How do you grip a protein surface where oily side chains sit among acids and amides? A binder has to cover the greasy parts while giving any polar group it buries a substitute for water. That is the problem posed by this patch of helices and loops on a DUF1871 domain-containing protein from unclassified Eubacteriales.

The target: MNNVKIIINEWDPIGVISYAPENTYDQEIKIVCKYLKDVSSTEQLAERIYETFVKQFGTNIFNKKSEECLSVASKIMSTIKM

The starting binder, an antibody Fv: VH: QVQLQESGPGLVKPSETLSLTCTVSGGSISSSNYWWGWIRQPPGKGLEWIGSILYSGKTHYNPSLKSRVTISVDTSKNQFSLKMNSMTAADTAVYYCARENRVVVELLRGKLRDYDEYWGQGTLVTVSS VL: QSALTQPPSVSGAPGQRVAISCTGSSANIERFNLFHWYQQLPRTAPKLLIYGNSIRPSGVPDRFSGSQSGTSASLVITGLQPEDEADYFCQSLMSKKPHLVFGTGTKVTVL

Structure prediction before any mutation:
């Protein structure tokens, strides 16, 4: 099971899951999963999440702040704890 | 080319249940990013959204109708259906099925693509004793 | 729940410009809004005319244009033609709830 997909879909940062298909964020999820192999901290993952969504949607559409991205990153890191 | 066709009775008695089916050809209901909907139009009046269904079975309904409406999908037959209980004369309308223009995320990512909205021809349903 | 309000009718002579407003409630509209427009010729199903506020599907003439500001949208027809006589409906997807709301409809009459 892809825990990153579950967490990002629950987060729903664009606010469209209620009327969009479940694969709506799969592009962003794929990018975040690639970063997971290389990040060394929750803060680094949070920055990558922020950058991913800004690149894909722009700041007019993706208006979440770094604190929220840190919370999401924390959840993701908790699921892959070594 | 996608085509939609409504089928079902044209006459329903008061208090009975309307049952309509929409058959989709030239495309698959299982295609992602498309919602499949029912819309009605009383003669000489405007359009009223009844509800929509995704290929997964996820549904949304007009709150004013929700208590008496059920929409279902059969992806193996490439069909989706409407049931509406407790019909009254106020429910007399042309009923349309449609592939709804809800492909929101690609528009939000700025990835424009040419696409069409598809509606069935509509079927008149009269509620009369 | 508020409907999308449109003028009941507008009219113009051939070649003129007409505009149709579509006014939504600010109480339930998401921060960003996407409006669609449909043309309904007599005794036919509605046909998508504009999607995503301003985008024309293939086959829609460039004399049709759409715009959005806040919770409102506008459809403009320039160079009005007799075949443009029809009913026009706006639609919004982008409320907090996943409900489709159609506008009240506008009859365009070509004089």
């Amino acid at each position: 099971m892809n825990n990153v997909k579950i967490i990002i879909n629950e987060w729903d940062p664009i606010g469209v899951i209620s009327y969009a298909p479940e694969n709506t964020y799969d592009q962003e999820i794929k990018i975040v999963c690639k970063y997971l192999k290389d990040v060394s901290s929750t803060e680094q993952l949070a920055e990558r999440i922020y950058e991913t969504f800004v690149k894909q949607f722009g700041t007019n559409i993706f208006n979440k702040k770094s604190e929220e991205c840190l919370s999401v990153a924390s959840k993701i890191m908790s699921t892959i704890k070594m | 080319q996608v085509q939609l066709q409504e089928s079902g009775p044209g006459l329903v008695k008061p208090s009975e249940t309307l049952s309509l089916t929409c058959t989709v050809s030239g495309g698959s209901i299982s295609s992602s990013n498309y919602w499949w909907g029912w819309i009605r139009q009383p003669p000489g009046k405007g359009l009223e959204w009844i509800g929509s269904i995704l290929y997964s079975g996820k549904t949304h309904y007009n709150p004013s109708l929700k208590s008496r409406v059920t929409i279902s999908v059969d992806t193996s037959k490439n069909q989706f259906s409407l049931k509406m209980n407790s019909m009254t004369a106020a429910d007399t309308a042309v009923y349309y099925c449609a592939r709804e223009n809800r492909v929101v995320v690609e528009l939000l990512r700025g990835k424009l693509r040419d696409y069409d909205e598809y509606w069935g021809q509509g079927t008149l349903v009269t509620v009369s004793s | 729940q508020s409907a999308l309000t449109q003028p009941p009718s507008v009219s113009g002579a051939p070649g003129q410009r007409v505009a149709i407003s579509c006014t939504g409630s600010s109480a339930n509209i998401e921060r960003f809004n996407l409006f669609h427009w449909y043309q309904q010729l007599p005794r036919t199903a509605p046909k998508l005319l504009i999607y995503g506020n301003s985008i024309r599907p293939s086959g829609v003439p460039d004399r049709f244009s759409g715009s959005q500001s806040g919770t409102s949208a506008s459809l403009v027809i320039t160079g009005l033609q007799p075949e443009d006589e029809a009913d026009y409906f706006c639609q919004s997807l982008m409320s907090k709830k996943p409900h489709l709301v159609f506008g009240t409809g506008t009859k365009v009459t070509v004089l």

VH and VL are each numbered sequentially, and residues without a chain label belong to the target. Each mutant is built on, and compared with, the best design so far, the incumbent. Every structure and verdict here reflects a computed view of the interface, not a lab measurement.

VH Leu108 rests against Phe57 and Ile61, and VL Phe32 against Ile14 and Ile61. Do VH Leu108→Glu and VL Phe32→Gln damage binding?

Result: They do; predicted binding suffers badly. The mutant cannot be placed reliably, probably because polar side chains make poor cover for this oily patch, though either swap could be responsible.

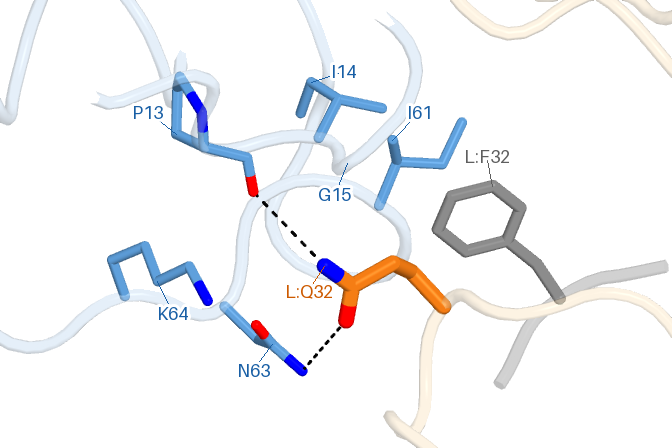
VL Phe32→Gln near Ile14 and Ile61, with the old side chain gray, the new one orange and target residues blue. Here and below, any dashes link polar atoms that lie close in one sampled model; some don't hold up in repeat predictions, and the text doesn't count them.

VH Arg109, in CDR-H3, forms a salt bridge with Glu28, hydrogen-bonds to the Thr24 backbone and lies against Gln27 and Phe57. Does VH Arg109→Gln reduce affinity?

Result: Yes, predicted affinity drops sharply, and no convincing pose remains. Glutamine can still hydrogen-bond, so the missing ingredients are likely arginine's charge and reach.

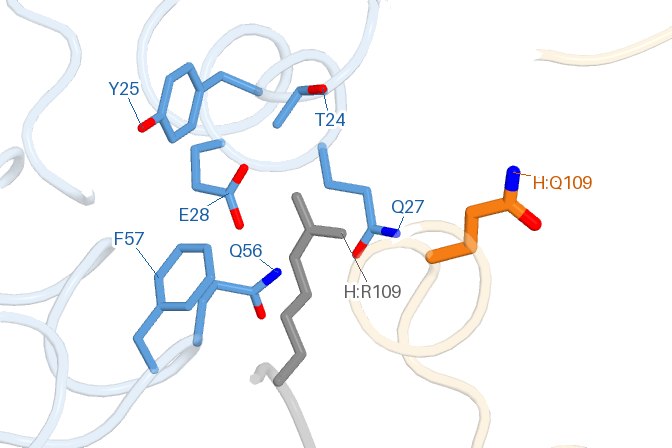
VH Arg109→Gln, overlaid on the incumbent's pose beside Thr24, Glu28 and Phe57.

VL Arg31, in CDR-L1, only grazes Ile61 and Asn63. Which binds more tightly, the VL Arg31→Asn mutant or the incumbent?

Result: Neither; the predictions look equivalent, and the incumbent stays. The asparagine finds no lasting partner, the pose shifts, and VH Asn33 leaves Pro21. This peripheral arginine appears dispensable.

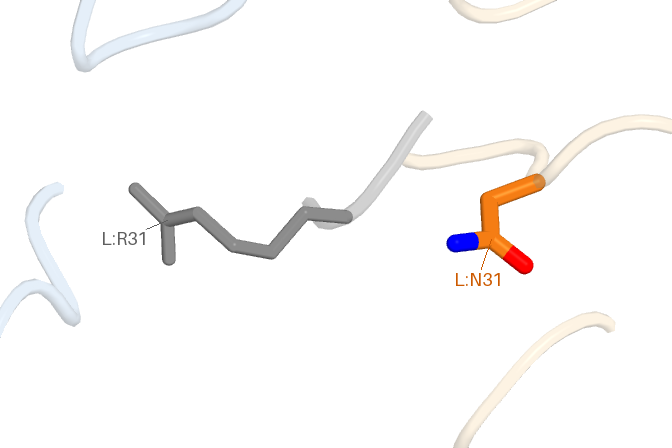
VL Arg31→Asn, with the incumbent overlaid on the mutant's pose.

Is binding impaired by VH Arg109→Leu, which replaces Glu28's partner, together with VL Ser95→Gly, at a CDR-L3 position without a regular contact?

Result: Yes, predicted binding is impaired, and the pose is uncertain. Leucine might suit Phe57 but cannot supply arginine's polar bonds, a plausible cause, though the glycine may contribute.

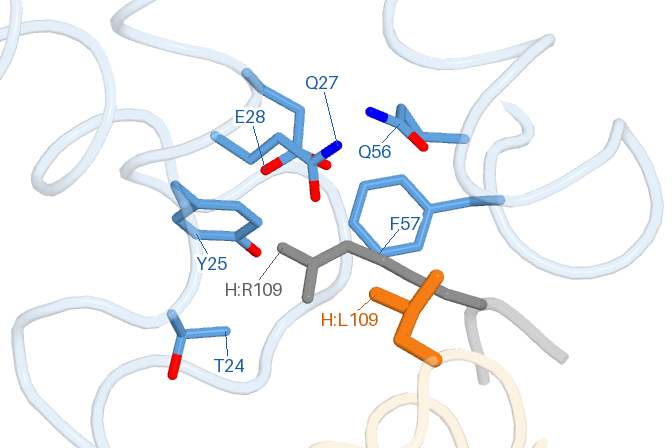
VH Arg109→Leu beside Thr24, Gln27, Glu28 and Phe57.

VH Asn33, in CDR-H1, leans on Pro21, while VH Leu108 covers Phe57 and Ile61. Do VH Asn33→Leu and VH Leu108→Pro harm binding?

Result: They do; modelled binding is far weaker, with no dependable pose. Proline offers less hydrophobic reach and could distort CDR-H3, but its effect cannot be separated from the other swap's.

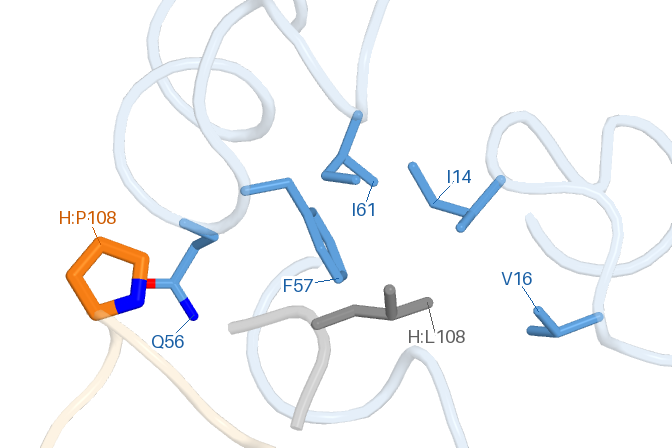
VH Leu108→Pro, overlaid on the incumbent's pose near Phe57 and Ile61.

VH Arg109 pairs with Glu28, and VL Leu93 sits against Tyr19. Do VH Arg109→Asp and VL Leu93→Met lower affinity?

Result: Yes, computed affinity falls, and the binder's placement is unclear. An acid cannot replace the salt bridge to Glu28. Still, this pair costs less than neutral glutamine alone, so charge repulsion does not explain the size of the loss.

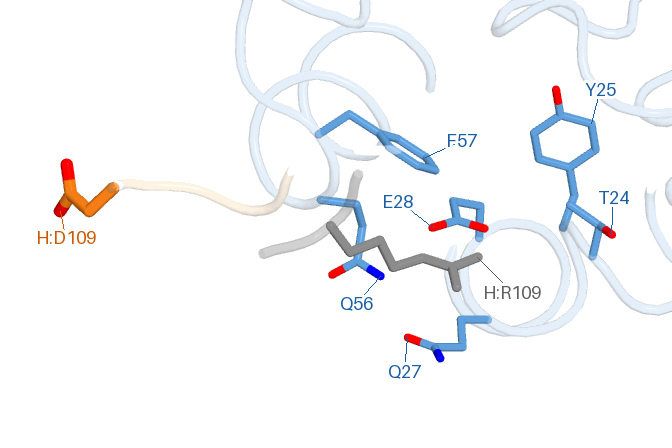
VH Arg109→Asp, overlaid on the incumbent's pose near Thr24 and Glu28.

VH Lys58, in CDR-H2, brushes Ile17, and VL Phe32 meets Ile14 and Ile61. Which binds more tightly, the incumbent or a mutant with VH Lys58→Tyr and VL Phe32→Glu?

Result: The incumbent, by prediction. The mutant yields no trustworthy pose. A charge beside two isoleucines is the likelier problem, although the tyrosine is not tested separately.

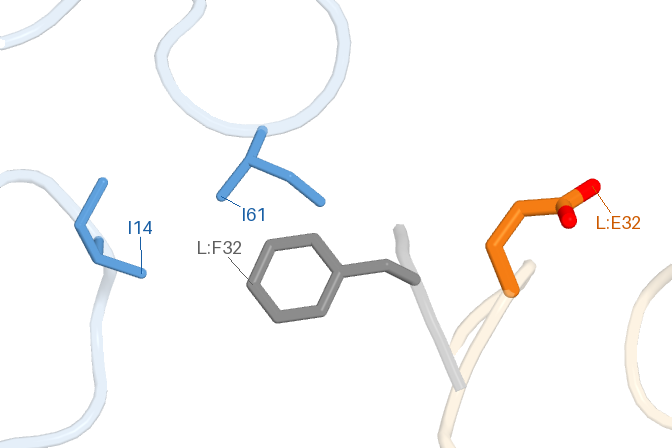
VL Phe32→Glu, overlaid on the incumbent's pose beside Ile14 and Ile61.

In CDR-H3, VH Val103 has no consistent contact and VH Lys111 just reaches Gln27. Is binding impaired by VH Val103→Asn and VH Lys111→Arg?

Result: Not at all; predicted binding is enhanced, and both swaps carry forward. The asparagine settles against Pro21, and the arginine hydrogen-bonds to Gln27 and Gln56. VH Val104 and VL Leu100 gain contact with Tyr19, while VL Pro98 loses its packing there, VH Trp35 its backbone bond, and VH Asn33 its hold on Pro21. Arginine's branched tip plausibly suits the two amides, but either swap may drive the gain.

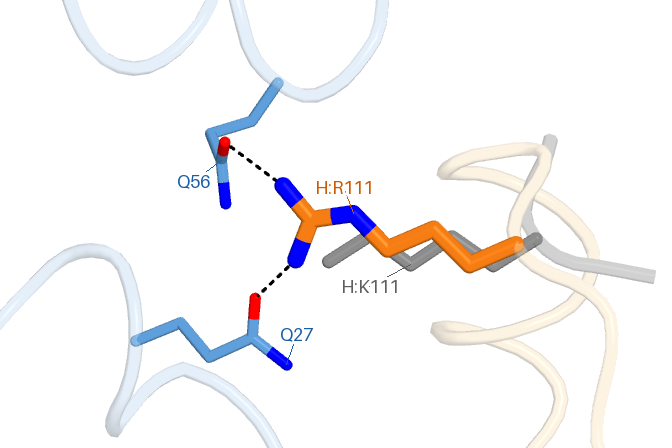
VH Lys111→Arg with Gln27 and Gln56.

VH Arg109 still holds Glu28. In CDR-L3, VL Ser95 skims Gly15 and Val16, and VL Pro98 skims Ser18 and Tyr19. Do VH Arg109→Glu, VL Ser95→Glu and VL Pro98→Glu damage binding?

Result: They do; predicted binding suffers heavily, and no credible pose emerges. Losing the salt bridge while bringing three acids toward the site is probably costly, though the blame cannot be divided.

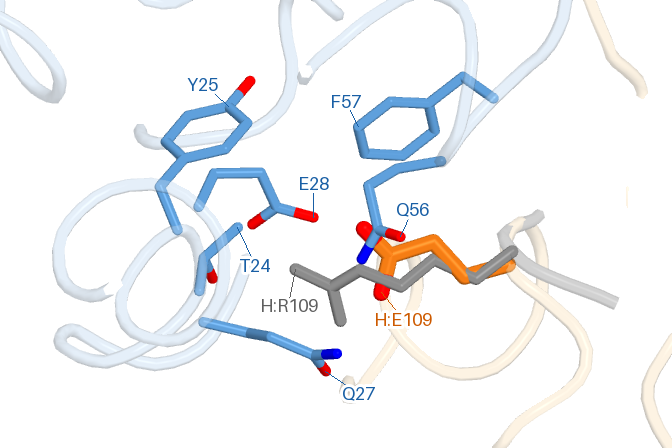
VH Arg109→Glu beside Thr24, Gln27 and Glu28.

VL Phe35, in CDR-L1, makes no sustained contact with the target. Does VL Phe35→Val reduce affinity?

Result: No, predicted affinity increases, and this mutant becomes the incumbent. The valine has no sustained contact either. Elsewhere, VH Trp35 lies against Tyr19 and regains its backbone bond, while VH Arg102 trades packing against Tyr19 for a hydrogen bond to the Ala20 backbone. The benefit looks indirect: a smaller side chain may let nearby loops settle differently.

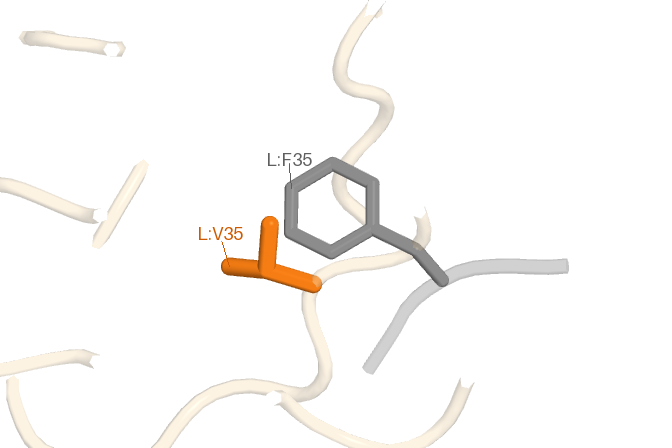
VL Phe35→Val, with no target residue near enough to draw.

VH Asn101 lightly touches Tyr19, and VH Arg109 engages Thr24, Gln27, Glu28 and Phe57. Which binds more tightly, the incumbent or a mutant with VH Asn101→Gly and VH Arg109→Pro?

Result: The incumbent, by a wide predicted margin. The mutant's pose is unresolved. Proline cannot make arginine's polar bonds, and both swaps may also alter the shape of CDR-H3.

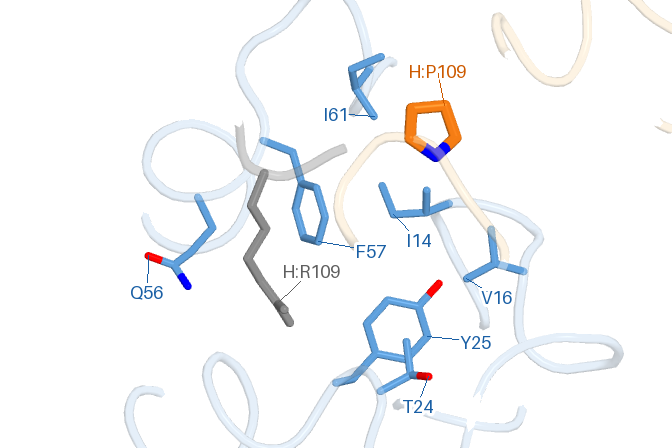
VH Arg109→Pro, overlaid on the incumbent's pose near Thr24 and Phe57.

VH Val105 nestles against Thr24 and Phe57, whereas VH Leu107 and VL Pro57 have no regular target partners. Is binding impaired by VH Val105→Ala, VH Leu107→Ala and VL Pro57→Leu?

Result: No, modelled binding is enhanced, and all three swaps are kept. VH Ala105 only grazes Thr24 and Phe57, the other two positions remain unengaged, and the VL Lys97 backbone gains a hydrogen bond to Ser18. Contacts at the swapped positions do not explain the improvement.

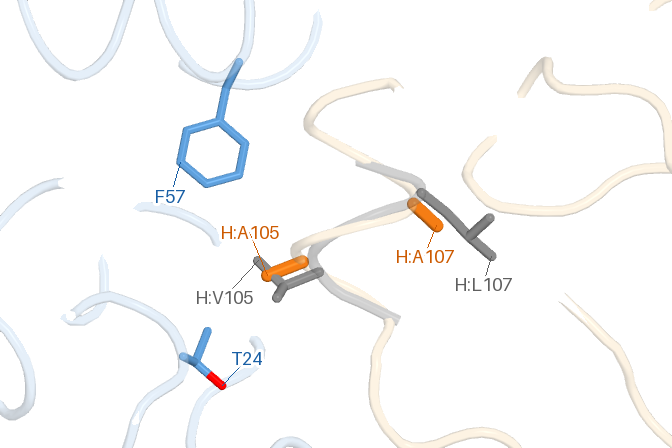
VH Val105→Ala and VH Leu107→Ala, with Thr24 and Phe57.

VH Arg109 retains its bonds to Thr24 and Glu28, and VL Asn53, in CDR-L2, brushes Ile61. Do VH Arg109→Tyr and VL Asn53→Tyr hurt binding?

Result: They do; expected binding is much weaker, with no reliable pose. Tyrosine offers bulk and a hydroxyl but no positive charge, which fits the other losses at VH position 109, although the VL swap may add to the harm.

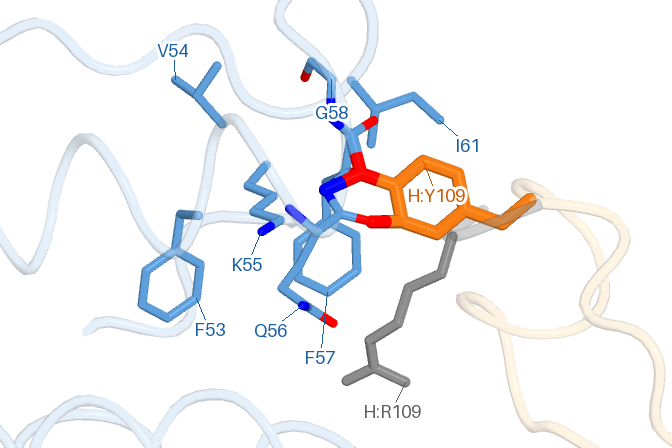
VH Arg109→Tyr near Gln56, Phe57 and Ile61.

VH Glu100 hydrogen-bonds to Tyr19. VL His99 has no stable contact, and in this incumbent neither does VL Phe32. Do VH Glu100→Gly, VL Phe32→Tyr and VL His99→Leu reduce affinity?

Result: No, predicted affinity seems steady, and the incumbent stays. None of the new residues engages the target. VH His60 gains a bond to the Ser18 backbone, while VL Lys96 and VL Lys97 lose their bonds to Ser18 and VH Val104 leaves Tyr19. Gains and losses may roughly cancel.

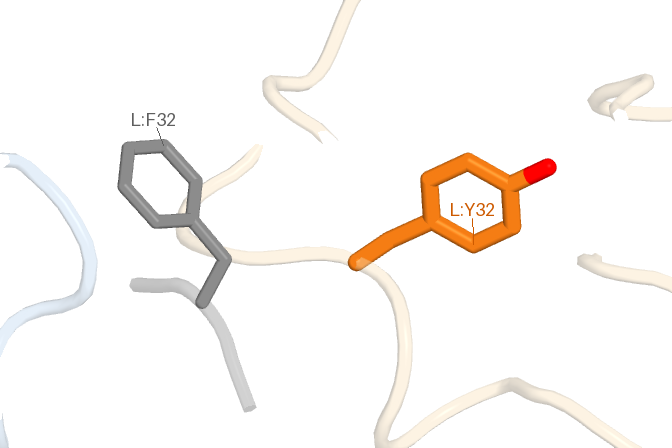
VL Phe32→Tyr, with the incumbent overlaid on the mutant's pose.

VH Glu100 therefore still bonds to Tyr19, while VH Gly110 has no lasting contact. Which binds more tightly, the incumbent or a mutant with VH Glu100→Gly and VH Gly110→Gln?

Result: The mutant is predicted to, and it takes over. Neither new residue holds the target, but the pose shifts. VH Ser52 hydrogen-bonds to Tyr19 and joins VH Leu54 in pressing against it. In exchange, Tyr19 loses its backbone bond with VH Trp35 and its contact with VH Val104, and VH Arg111 loses its bond to Gln27. Moving a glycine within CDR-H3 may reshape the loop, but neither swap is tested alone.

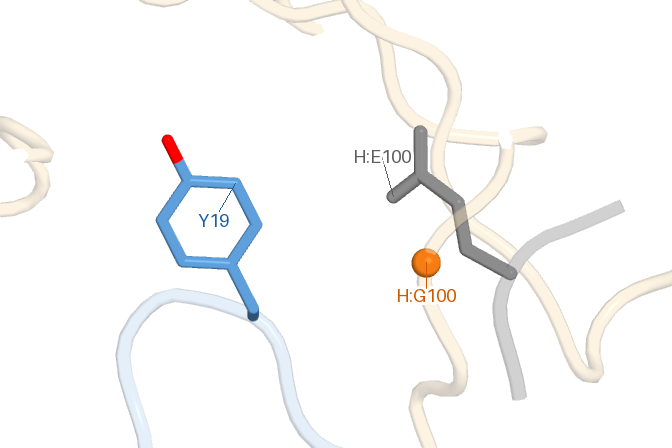
VH Glu100→Gly with Tyr19.

VH Arg111 now hydrogen-bonds to the Phe57 backbone. Is binding impaired by VH Arg111→Trp?

Result: Yes, predicted binding is impaired, so the arginine stays. Tryptophan loses that bond and merely brushes Asn60. Its rigid ring probably cannot deliver a donor where the long, flexible arginine can.

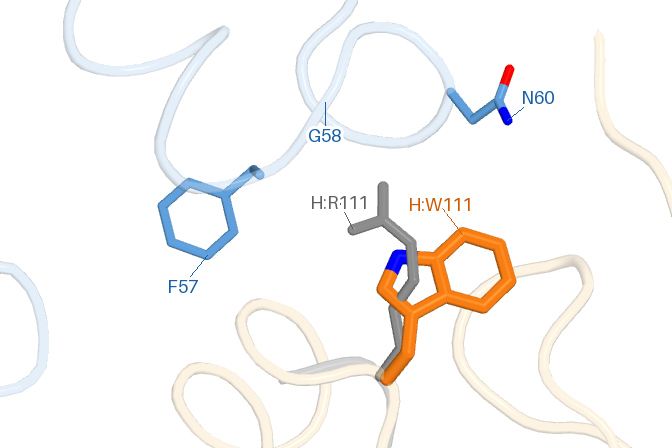
VH Arg111→Trp near Phe57, Gly58 and Asn60.

The best design overall carries Glu100→Gly, Val103→Asn, Val105→Ala, Leu107→Ala, Gly110→Gln and Lys111→Arg in VH, plus Phe35→Val and Pro57→Leu in VL. It is predicted to bind far better than the start, with a confidently modelled interface.

Its sequence: VH: QVQLQESGPGLVKPSETLSLTCTVSGGSISSSNYWWGWIRQPPGKGLEWIGSILYSGKTHYNPSLKSRVTISVDTSKNQFSLKMNSMTAADTAVYYCARGNRNVAEALRQRLRDYDEYWGQGTLVTVSS VL: QSALTQPPSVSGAPGQRVAISCTGSSANIERFNLVHWYQQLPRTAPKLLIYGNSIRLSGVPDRFSGSQSGTSASLVITGLQPEDEADYFCQSLMSKKPHLVFGTGTKVTVL

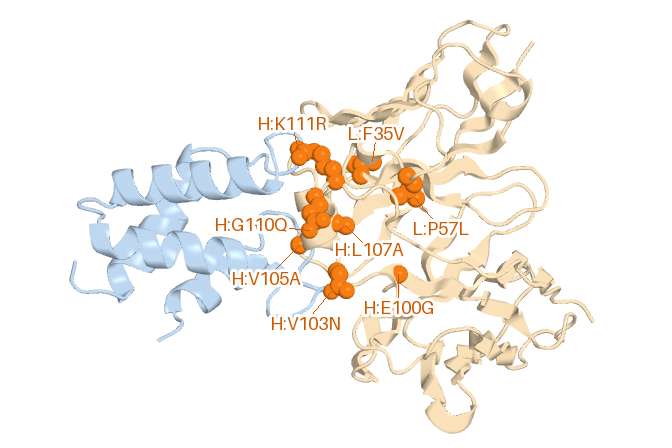
The whole final complex, with the target pale blue, the binder pale orange and side chains that differ from the start as orange spheres.

Above all, the predictions favor arginine at VH position 109, where one side chain reaches Glu28, the Thr24 backbone, Gln27 and Phe57. Every mutant lacking it fares worse, including one with no other swap. They also favor a long hydrogen-bond donor at VH position 111, with arginine preferred to tryptophan.

The patch formed by Ile14, Phe57 and Ile61 appears to want hydrophobic cover, supplied in the final model by VH Ala105, VH Leu108 and VL Leu34. Tyr19 sits in a cradle of mostly aromatic and aliphatic side chains: VH Trp35, VH Leu54, VH His60, VL Pro98 and VL Leu100. VH Ser52 adds a hydrogen bond to it, and VH Arg102 holds the backbone of Tyr19 and Ala20.

The predictions argue against acids beside the oily patch and proline at VH positions 108 and 109, although that evidence comes from combined swaps. They also reward looking beyond direct contacts: valine in place of phenylalanine at VL position 35 improves modelled binding without itself gripping the target.